Q: What surface does this minibinder cover on its target, a DUF177 domain protein from Campylobacter?

Target sequence: MKIRFDRLSNTPVNFQSSIDMVEFSGSIKKSSLNLAKCSGKLSGKLEHICDRCGADIVLNLDEELNLNLSDGIYKDIDNELSNTIEFYDGQIDTDEILISELEAFKSDYFYCDNCKILEGE

Starting binder: SALKKFIKAIKSKSSLRIINQVFRKFLKQNLNKKKIKIIKKILKYIRDKISKKLYKILKRQFIYKLRRQ

The two are predicted to dock like this:
């Protein structure tokens, strides 16, 4: 779902994105001239592979996301760090947020039940 | 180097703003295809040395910057 920065107001706009068995939903509202706040939830099931033995595993997602969305380059001078995502075409793309958050979640190491004993997770 | 500054900021428990600033500089100087694995290992190493909130923030920056290459 694409939402234009110049159409945002202090009134929240609802959004929903999904990919496979994962849902990303919530609201976006303007917070300052070139910034919006995203309050959302990432939930569902994600197929993955054990990072030790390659067995099929299922990851469960239940995450609250509180993100700053920037219209262009974000100058990191005055605020809470780094939950900021920059967009350069004047639009917020909630599908891009979903995909990027899934990539971030999958960037950690996950193990099947047998391998968890060996890795201490 | 940018890596040394990043590790120093972590060890001295600098503010979230400072740690983020030095990490962004570290990524700017070191993010390329050859170093993806090394950066992932660094993130795993610091995972237990910083708050979960900060770890998620740094990981998000890495992934979003990687996708924009």

A: It covers a helix, neighbouring strands and loops, where acidic side chains mix with hydrophobic ones. Every structure and binding outcome here is computed, not measured.

Q: Say we put Asn20Ala in binder helix 2 and Tyr55His in helix 4. Gain, loss, or no real change in binding?

A: The starting design, our baseline, has no reliable placement on the target, so its contacts are unknown. No real change is predicted. The variant is equally hard to place, and neither substitution is kept.

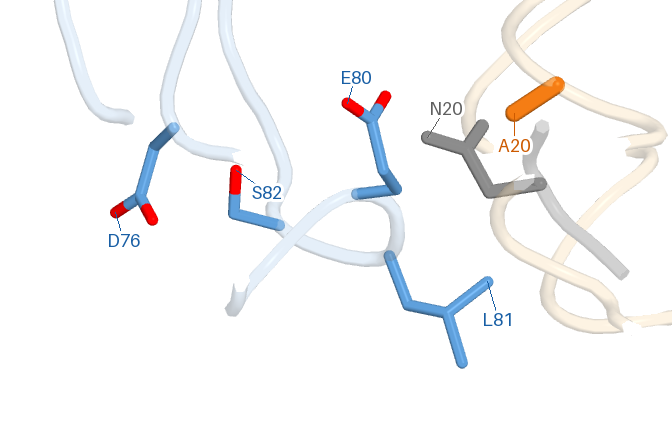
Asn20Ala, with the old side chain gray, the new one orange, and target residues Asp76, Glu80, Leu81 and Ser82 blue. Throughout, dashed lines are the polar contacts of just the one model drawn; the discussion ignores those that don't recur across predictions.

Q: Before I order Ile57Leu, in helix 4, does it hurt binding?

A: Yes, predicted binding suffers. Only the side chain's branching changes, and without a trustworthy pose the loss is unexplained. Isoleucine stays.

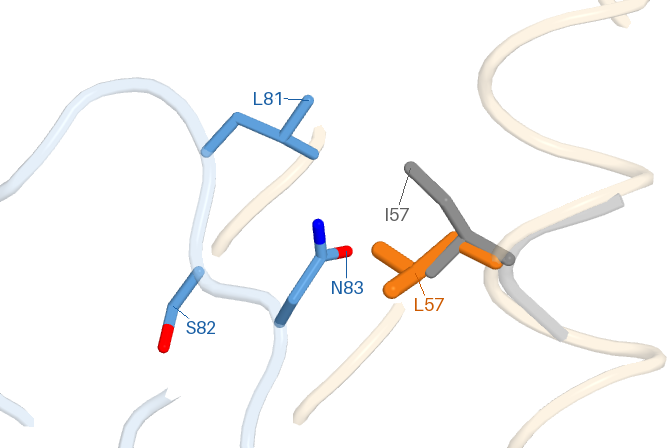
Ile57Leu near target Leu81, Ser82 and Asn83, with the old binder overlaid on the new pose.

Q: Would I regret ordering Lys44Gly in helix 3 with Gln61Met in helix 4?

A: Probably; modelled binding gets worse, and the pose remains uncertain. Glycine can destabilize a helix, but the trial cannot separate the substitutions. Both are dropped.

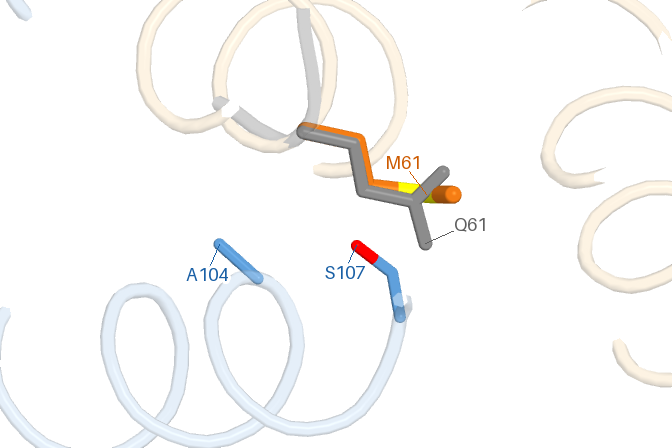
Gln61Met near target Ala104 and Ser107, with the old binder overlaid on the new pose.

Q: Does Arg24Lys in helix 2, together with Lys44Met, make the binder stick better?

A: No, it is predicted to bind worse, so the baseline stands. There are no dependable contacts to show which substitution is responsible.

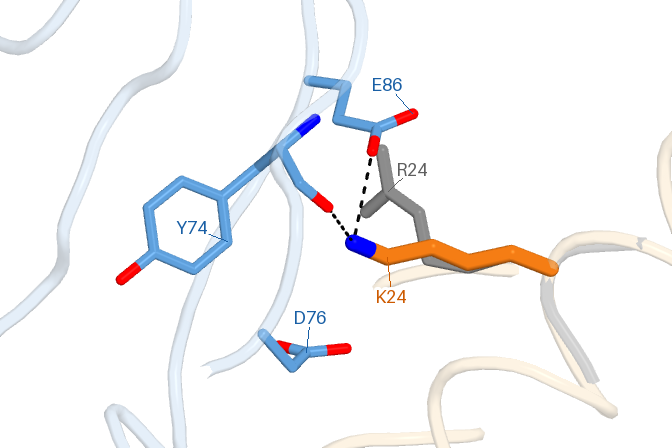
Arg24Lys near target Tyr74, Asp76 and Glu86, with the old binder overlaid on the new pose.

Q: Is Asn20Ala paired with Arg67Ile, in helix 4, likely to gain or lose affinity?

A: Likely to lose it, by the prediction, so neither is kept. Removing a positive charge may be unhelpful against an acidic target, though no settled pose supports that inference.

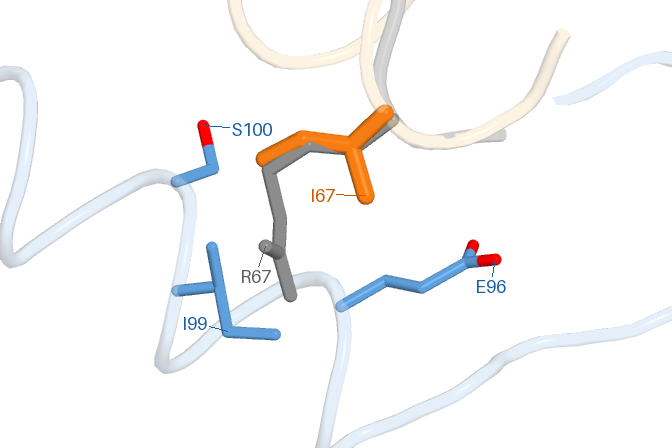
Arg67Ile near target Glu96, Ile99 and Ser100, with the old binder overlaid on the new pose.

Q: Say we engineer Arg60Leu into helix 4. Gain, loss, or no real change?

A: A predicted loss, and arginine stays. Lost charge could again matter, but the variant's position is too uncertain to tell.

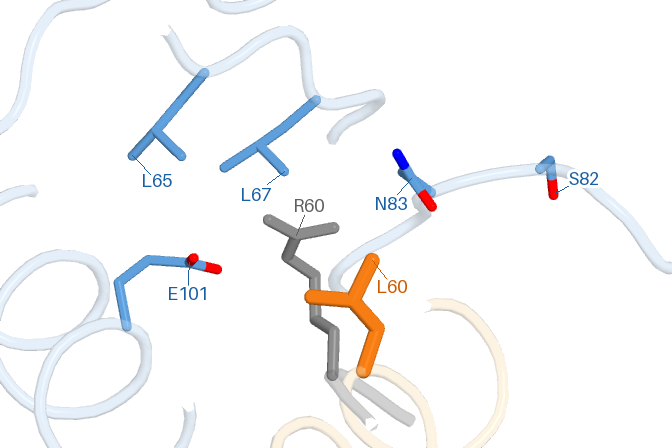
Arg60Leu with target Leu65, Leu67, Ser82, Asn83 and Glu101.

Q: Before Lys53Ile, also in helix 4, goes on the order sheet, does it hurt binding?

A: No, it is computed to be essentially neutral, and is not adopted. The pose is still unresolved, but apparently not every positive charge counts equally.

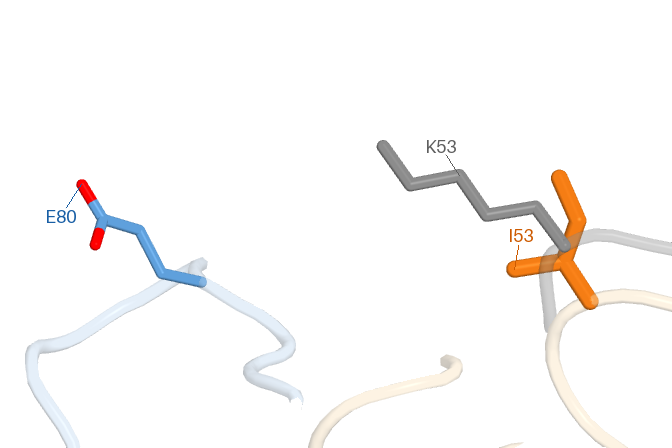
Lys53Ile beside target Glu80.

Q: Is Arg17His, in helix 2, something I'd regret ordering?

A: Not really; expected binding is about the same. Histidine brings no convincing placement, and the starting design remains the baseline.

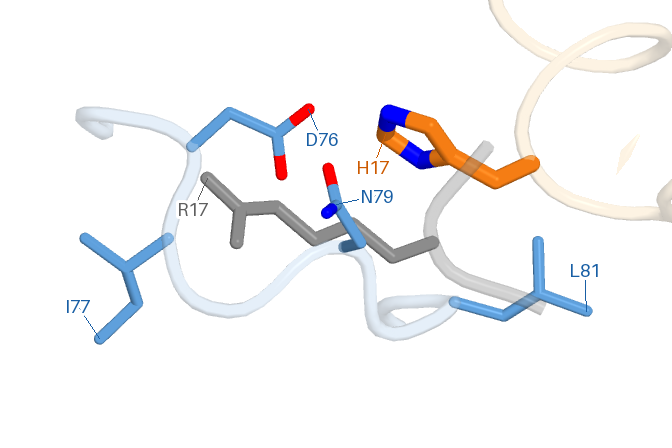
Arg17His with target Asp76, Ile77, Asn79 and Leu81.

Q: For my panel, does Ile63Asp in helix 4 make the binder stick better?

A: No, modelled binding worsens, and it is dropped. An acidic target might repel aspartate, although no reliable contacts confirm this.

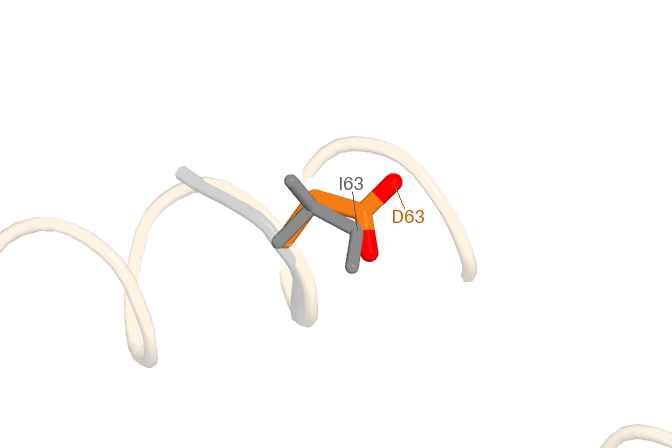
Ile63Asp, with the old binder overlaid on the new pose and no target residue close enough to draw.

Q: Assess Arg24Met with Arg68Val, near the end of helix 4. Is affinity likely to rise or fall?

A: It is predicted to fall, so both arginines stay. Two charges disappear together and the pose is unclear, so neither substitution can be singled out.

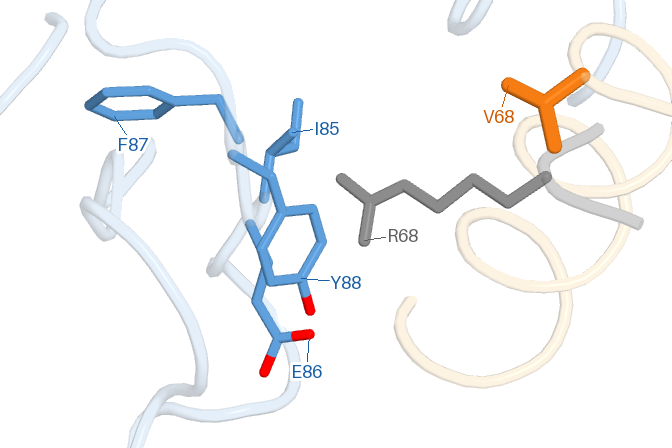
Arg68Val with target Ile85, Glu86, Phe87 and Tyr88.

Q: Say we introduce Arg17Gln and Lys28His, both in helix 2. Gain, loss, or no real change?

A: Neither old residue has assignable contacts. The prediction is a gain, and the binder now takes a defined position. Its Gln17 rests against target loop residues Asn79 and Glu80, hydrogen bonding to the latter's backbone. Its His28 touches target Ile73 and hydrogen bonds to target Glu86. These contacts may anchor the helix at two points, but the credit belongs to the pair, which enters the baseline.

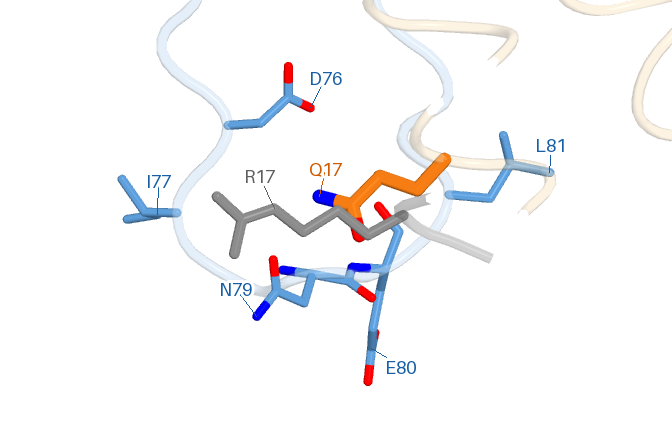
Arg17Gln with target Asp76, Ile77, Asn79, Glu80 and Leu81.

Q: Before I order Asn20Ala alone on this baseline, does it hurt binding?

A: Binder Asn20 lies against target Leu81 and hydrogen bonds to the backbone of target Ser82. Yes, predicted binding suffers badly, and the defined pose is lost. Alanine's side chain cannot make that bond, which may have mattered little in the first trial because there was no settled interface to lose. Asparagine stays.

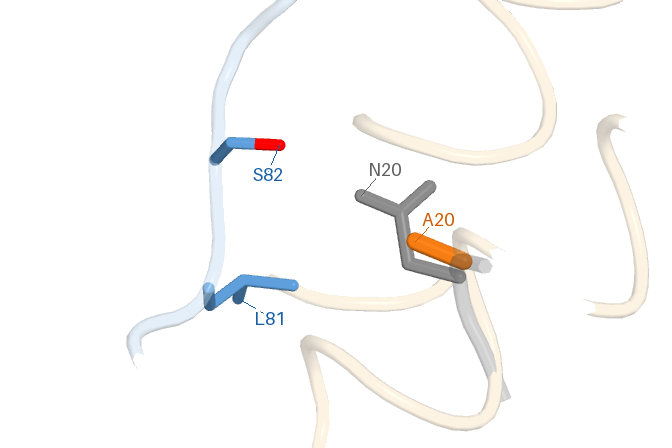
Asn20Ala near target Leu81 and Ser82, with the variant overlaid on the earlier pose.

Q: Would I regret ordering Arg68Tyr?

A: Binder Arg68 forms salt bridges with target Asp89 and Asp93. You probably would; computed binding is far worse, and the variant cannot be placed reliably. Neutral tyrosine presumably cannot replace that charge pairing, so arginine stays.

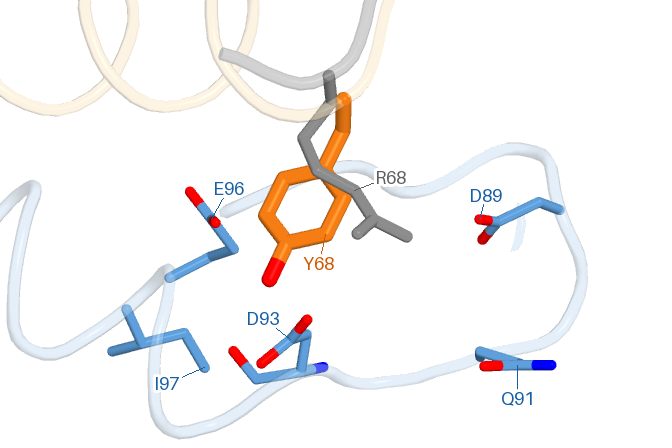
Arg68Tyr near target Asp89, Asp93 and Glu96, with the variant overlaid on the earlier pose.

Q: Does Arg24Trp make the binder stick better?

A: Binder Arg24 has three target partners: a salt bridge to Asp76, a hydrogen bond to Ser82 and contact with Glu86. No, predicted binding is much worse, with no dependable pose. A bulky, uncharged ring probably suits this polar site poorly, and it is rejected.

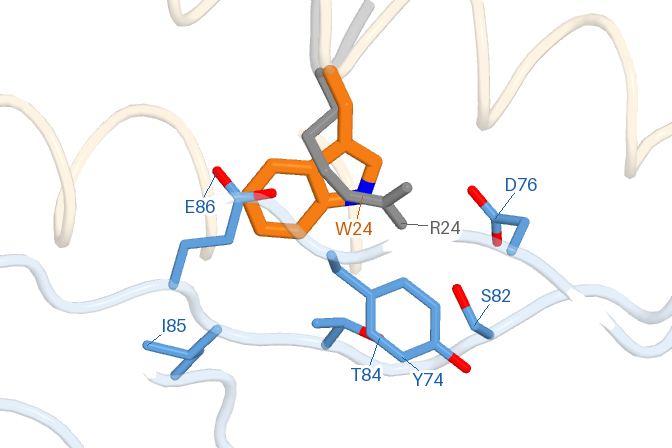
Arg24Trp near target Asp76, Ser82 and Glu86, with the variant overlaid on the earlier pose.

Q: Is His28Arg likely to gain or lose affinity?

A: The histidine touches target Ile73 and hydrogen bonds to target Glu86. A large gain is predicted. Arginine keeps the Ile73 contact and forms a salt bridge with Glu86, while binder Arg68 gains contact with target Glu96. A long, charged side chain seems to serve both the hydrophobic and the acidic neighbour. Arg28 joins the baseline.

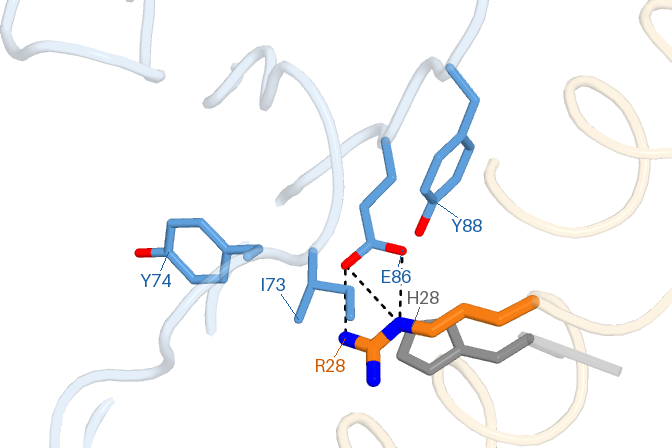
His28Arg with target Ile73, Tyr74, Glu86 and Tyr88.

Q: Say we engineer Lys59Tyr into helix 4. Gain, loss, or no real change?

A: The lysine leans on Ala104 in the target's helix. The prediction is a large loss. Tyrosine touches more of the target, reaching Glu103, Ala104 and Ser107, but binder Arg68 loses contact with target Glu96. Giving up a positive charge near acidic residues may outweigh the extra packing. Lysine stays.

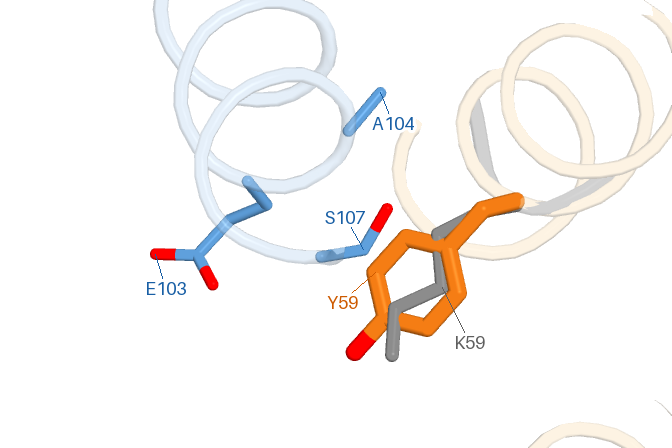
Lys59Tyr with target Glu103, Ala104 and Ser107.

Q: Before I put Ile63Tyr on the order sheet, does it hurt binding?

A: The isoleucine sits against Ser100 and Glu103 on that same target helix. No, it is predicted to help. Tyrosine keeps both contacts and adds target Ala104 and Ser107, so its ring probably covers the helix better.

Elsewhere, binder Tyr55 gains a hydrogen bond to target Asp108, binder Lys56 a salt bridge to target Glu63, and binder Lys59 a hydrogen bond to the backbone of target Ala104. Binder Asp48 and Lys52 lose their contacts with target Tyr109 and Asp108, respectively. This rearrangement may contribute too. Tyr63 is carried forward.

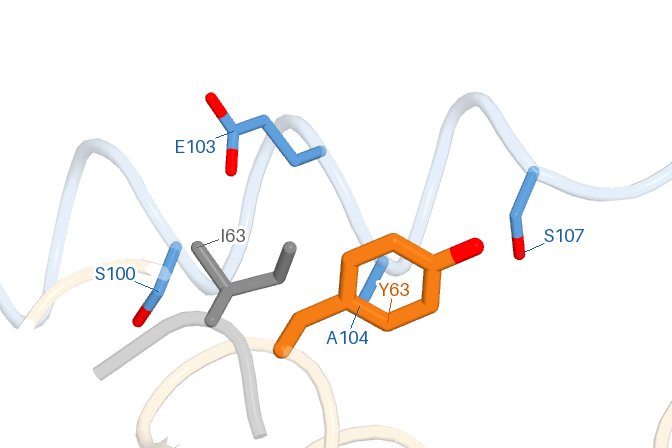
Ile63Tyr with target Ser100, Glu103, Ala104 and Ser107.

Q: Is Arg28Ser something I'd regret ordering?

A: The arginine touches target Ile73 and pairs with target Glu86. Probably; expected binding drops sharply. Serine, apparently too short, makes no consistent contact. Binder Asn20 and Arg24 also lose their hydrogen bonds to target Ser82, and Arg24 leaves target Glu86. A new hydrogen bond from Arg24 to the backbone of target Tyr74, and contact between binder Arg60 and target Glu101, do not compensate. Arginine stays.

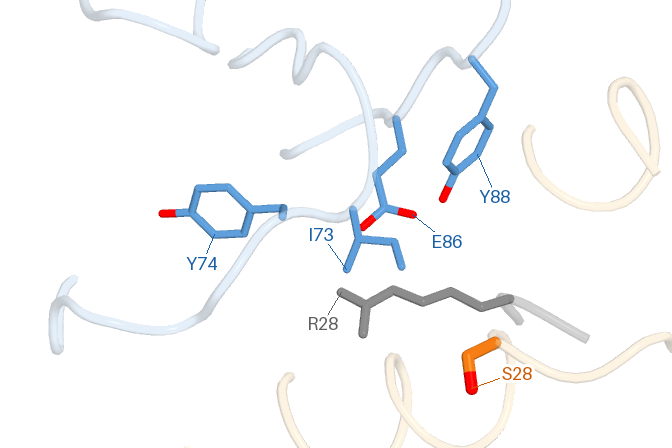
Arg28Ser with target Ile73, Tyr74, Glu86 and Tyr88.

Q: Which design ranks best overall?

A: The one carrying Arg17Gln, Lys28Arg and Ile63Tyr relative to the start. It is predicted to bind far better, with a confidently modelled interface.

Its sequence: SALKKFIKAIKSKSSLQIINQVFRKFLRQNLNKKKIKIIKKILKYIRDKISKKLYKILKRQFYYKLRRQ

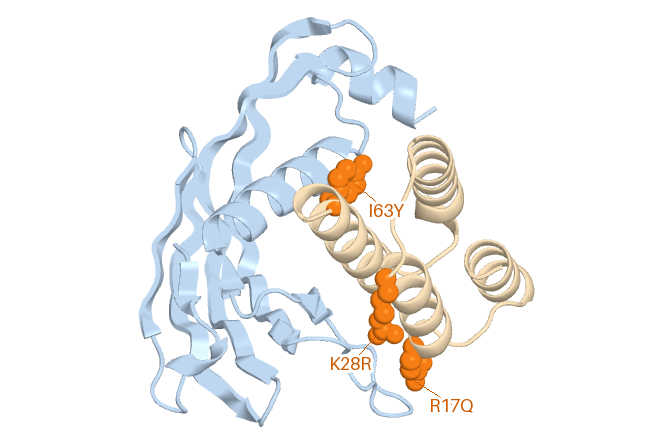
The whole final complex, with the target pale blue, the binder pale orange, and side chains that differ from the start as orange spheres.

Q: What does this target want from a binder?

A: The predictions favor two helices that combine positive charge with well-placed hydrogen bonds and packing. On binder helix 2, they favor the amides Gln17 and Asn20 for bonding to the target's loop backbone, although Gln17 is never tested alone. Arginines at binder positions 24 and 28 pair with target Asp76 and Glu86, respectively.

On binder helix 4, they favor tyrosine at 63 against the target's helix, surrounded by long, positive side chains. In the best model, binder Lys59 pairs with target Asp108, Arg60 with target Glu101, Arg67 with target Glu96 and Glu103, and Arg68 with target Asp89. Binder Ile57 adds hydrophobic contact with target Leu81, as does binder Tyr64 with target Ile85 and Ile97.

The predictions argue against shrinking binder residues 20 or 28, putting aspartate at 63, or trading the charges at 24, 59 or 68 for aromatic rings, even where a ring touches more of the target.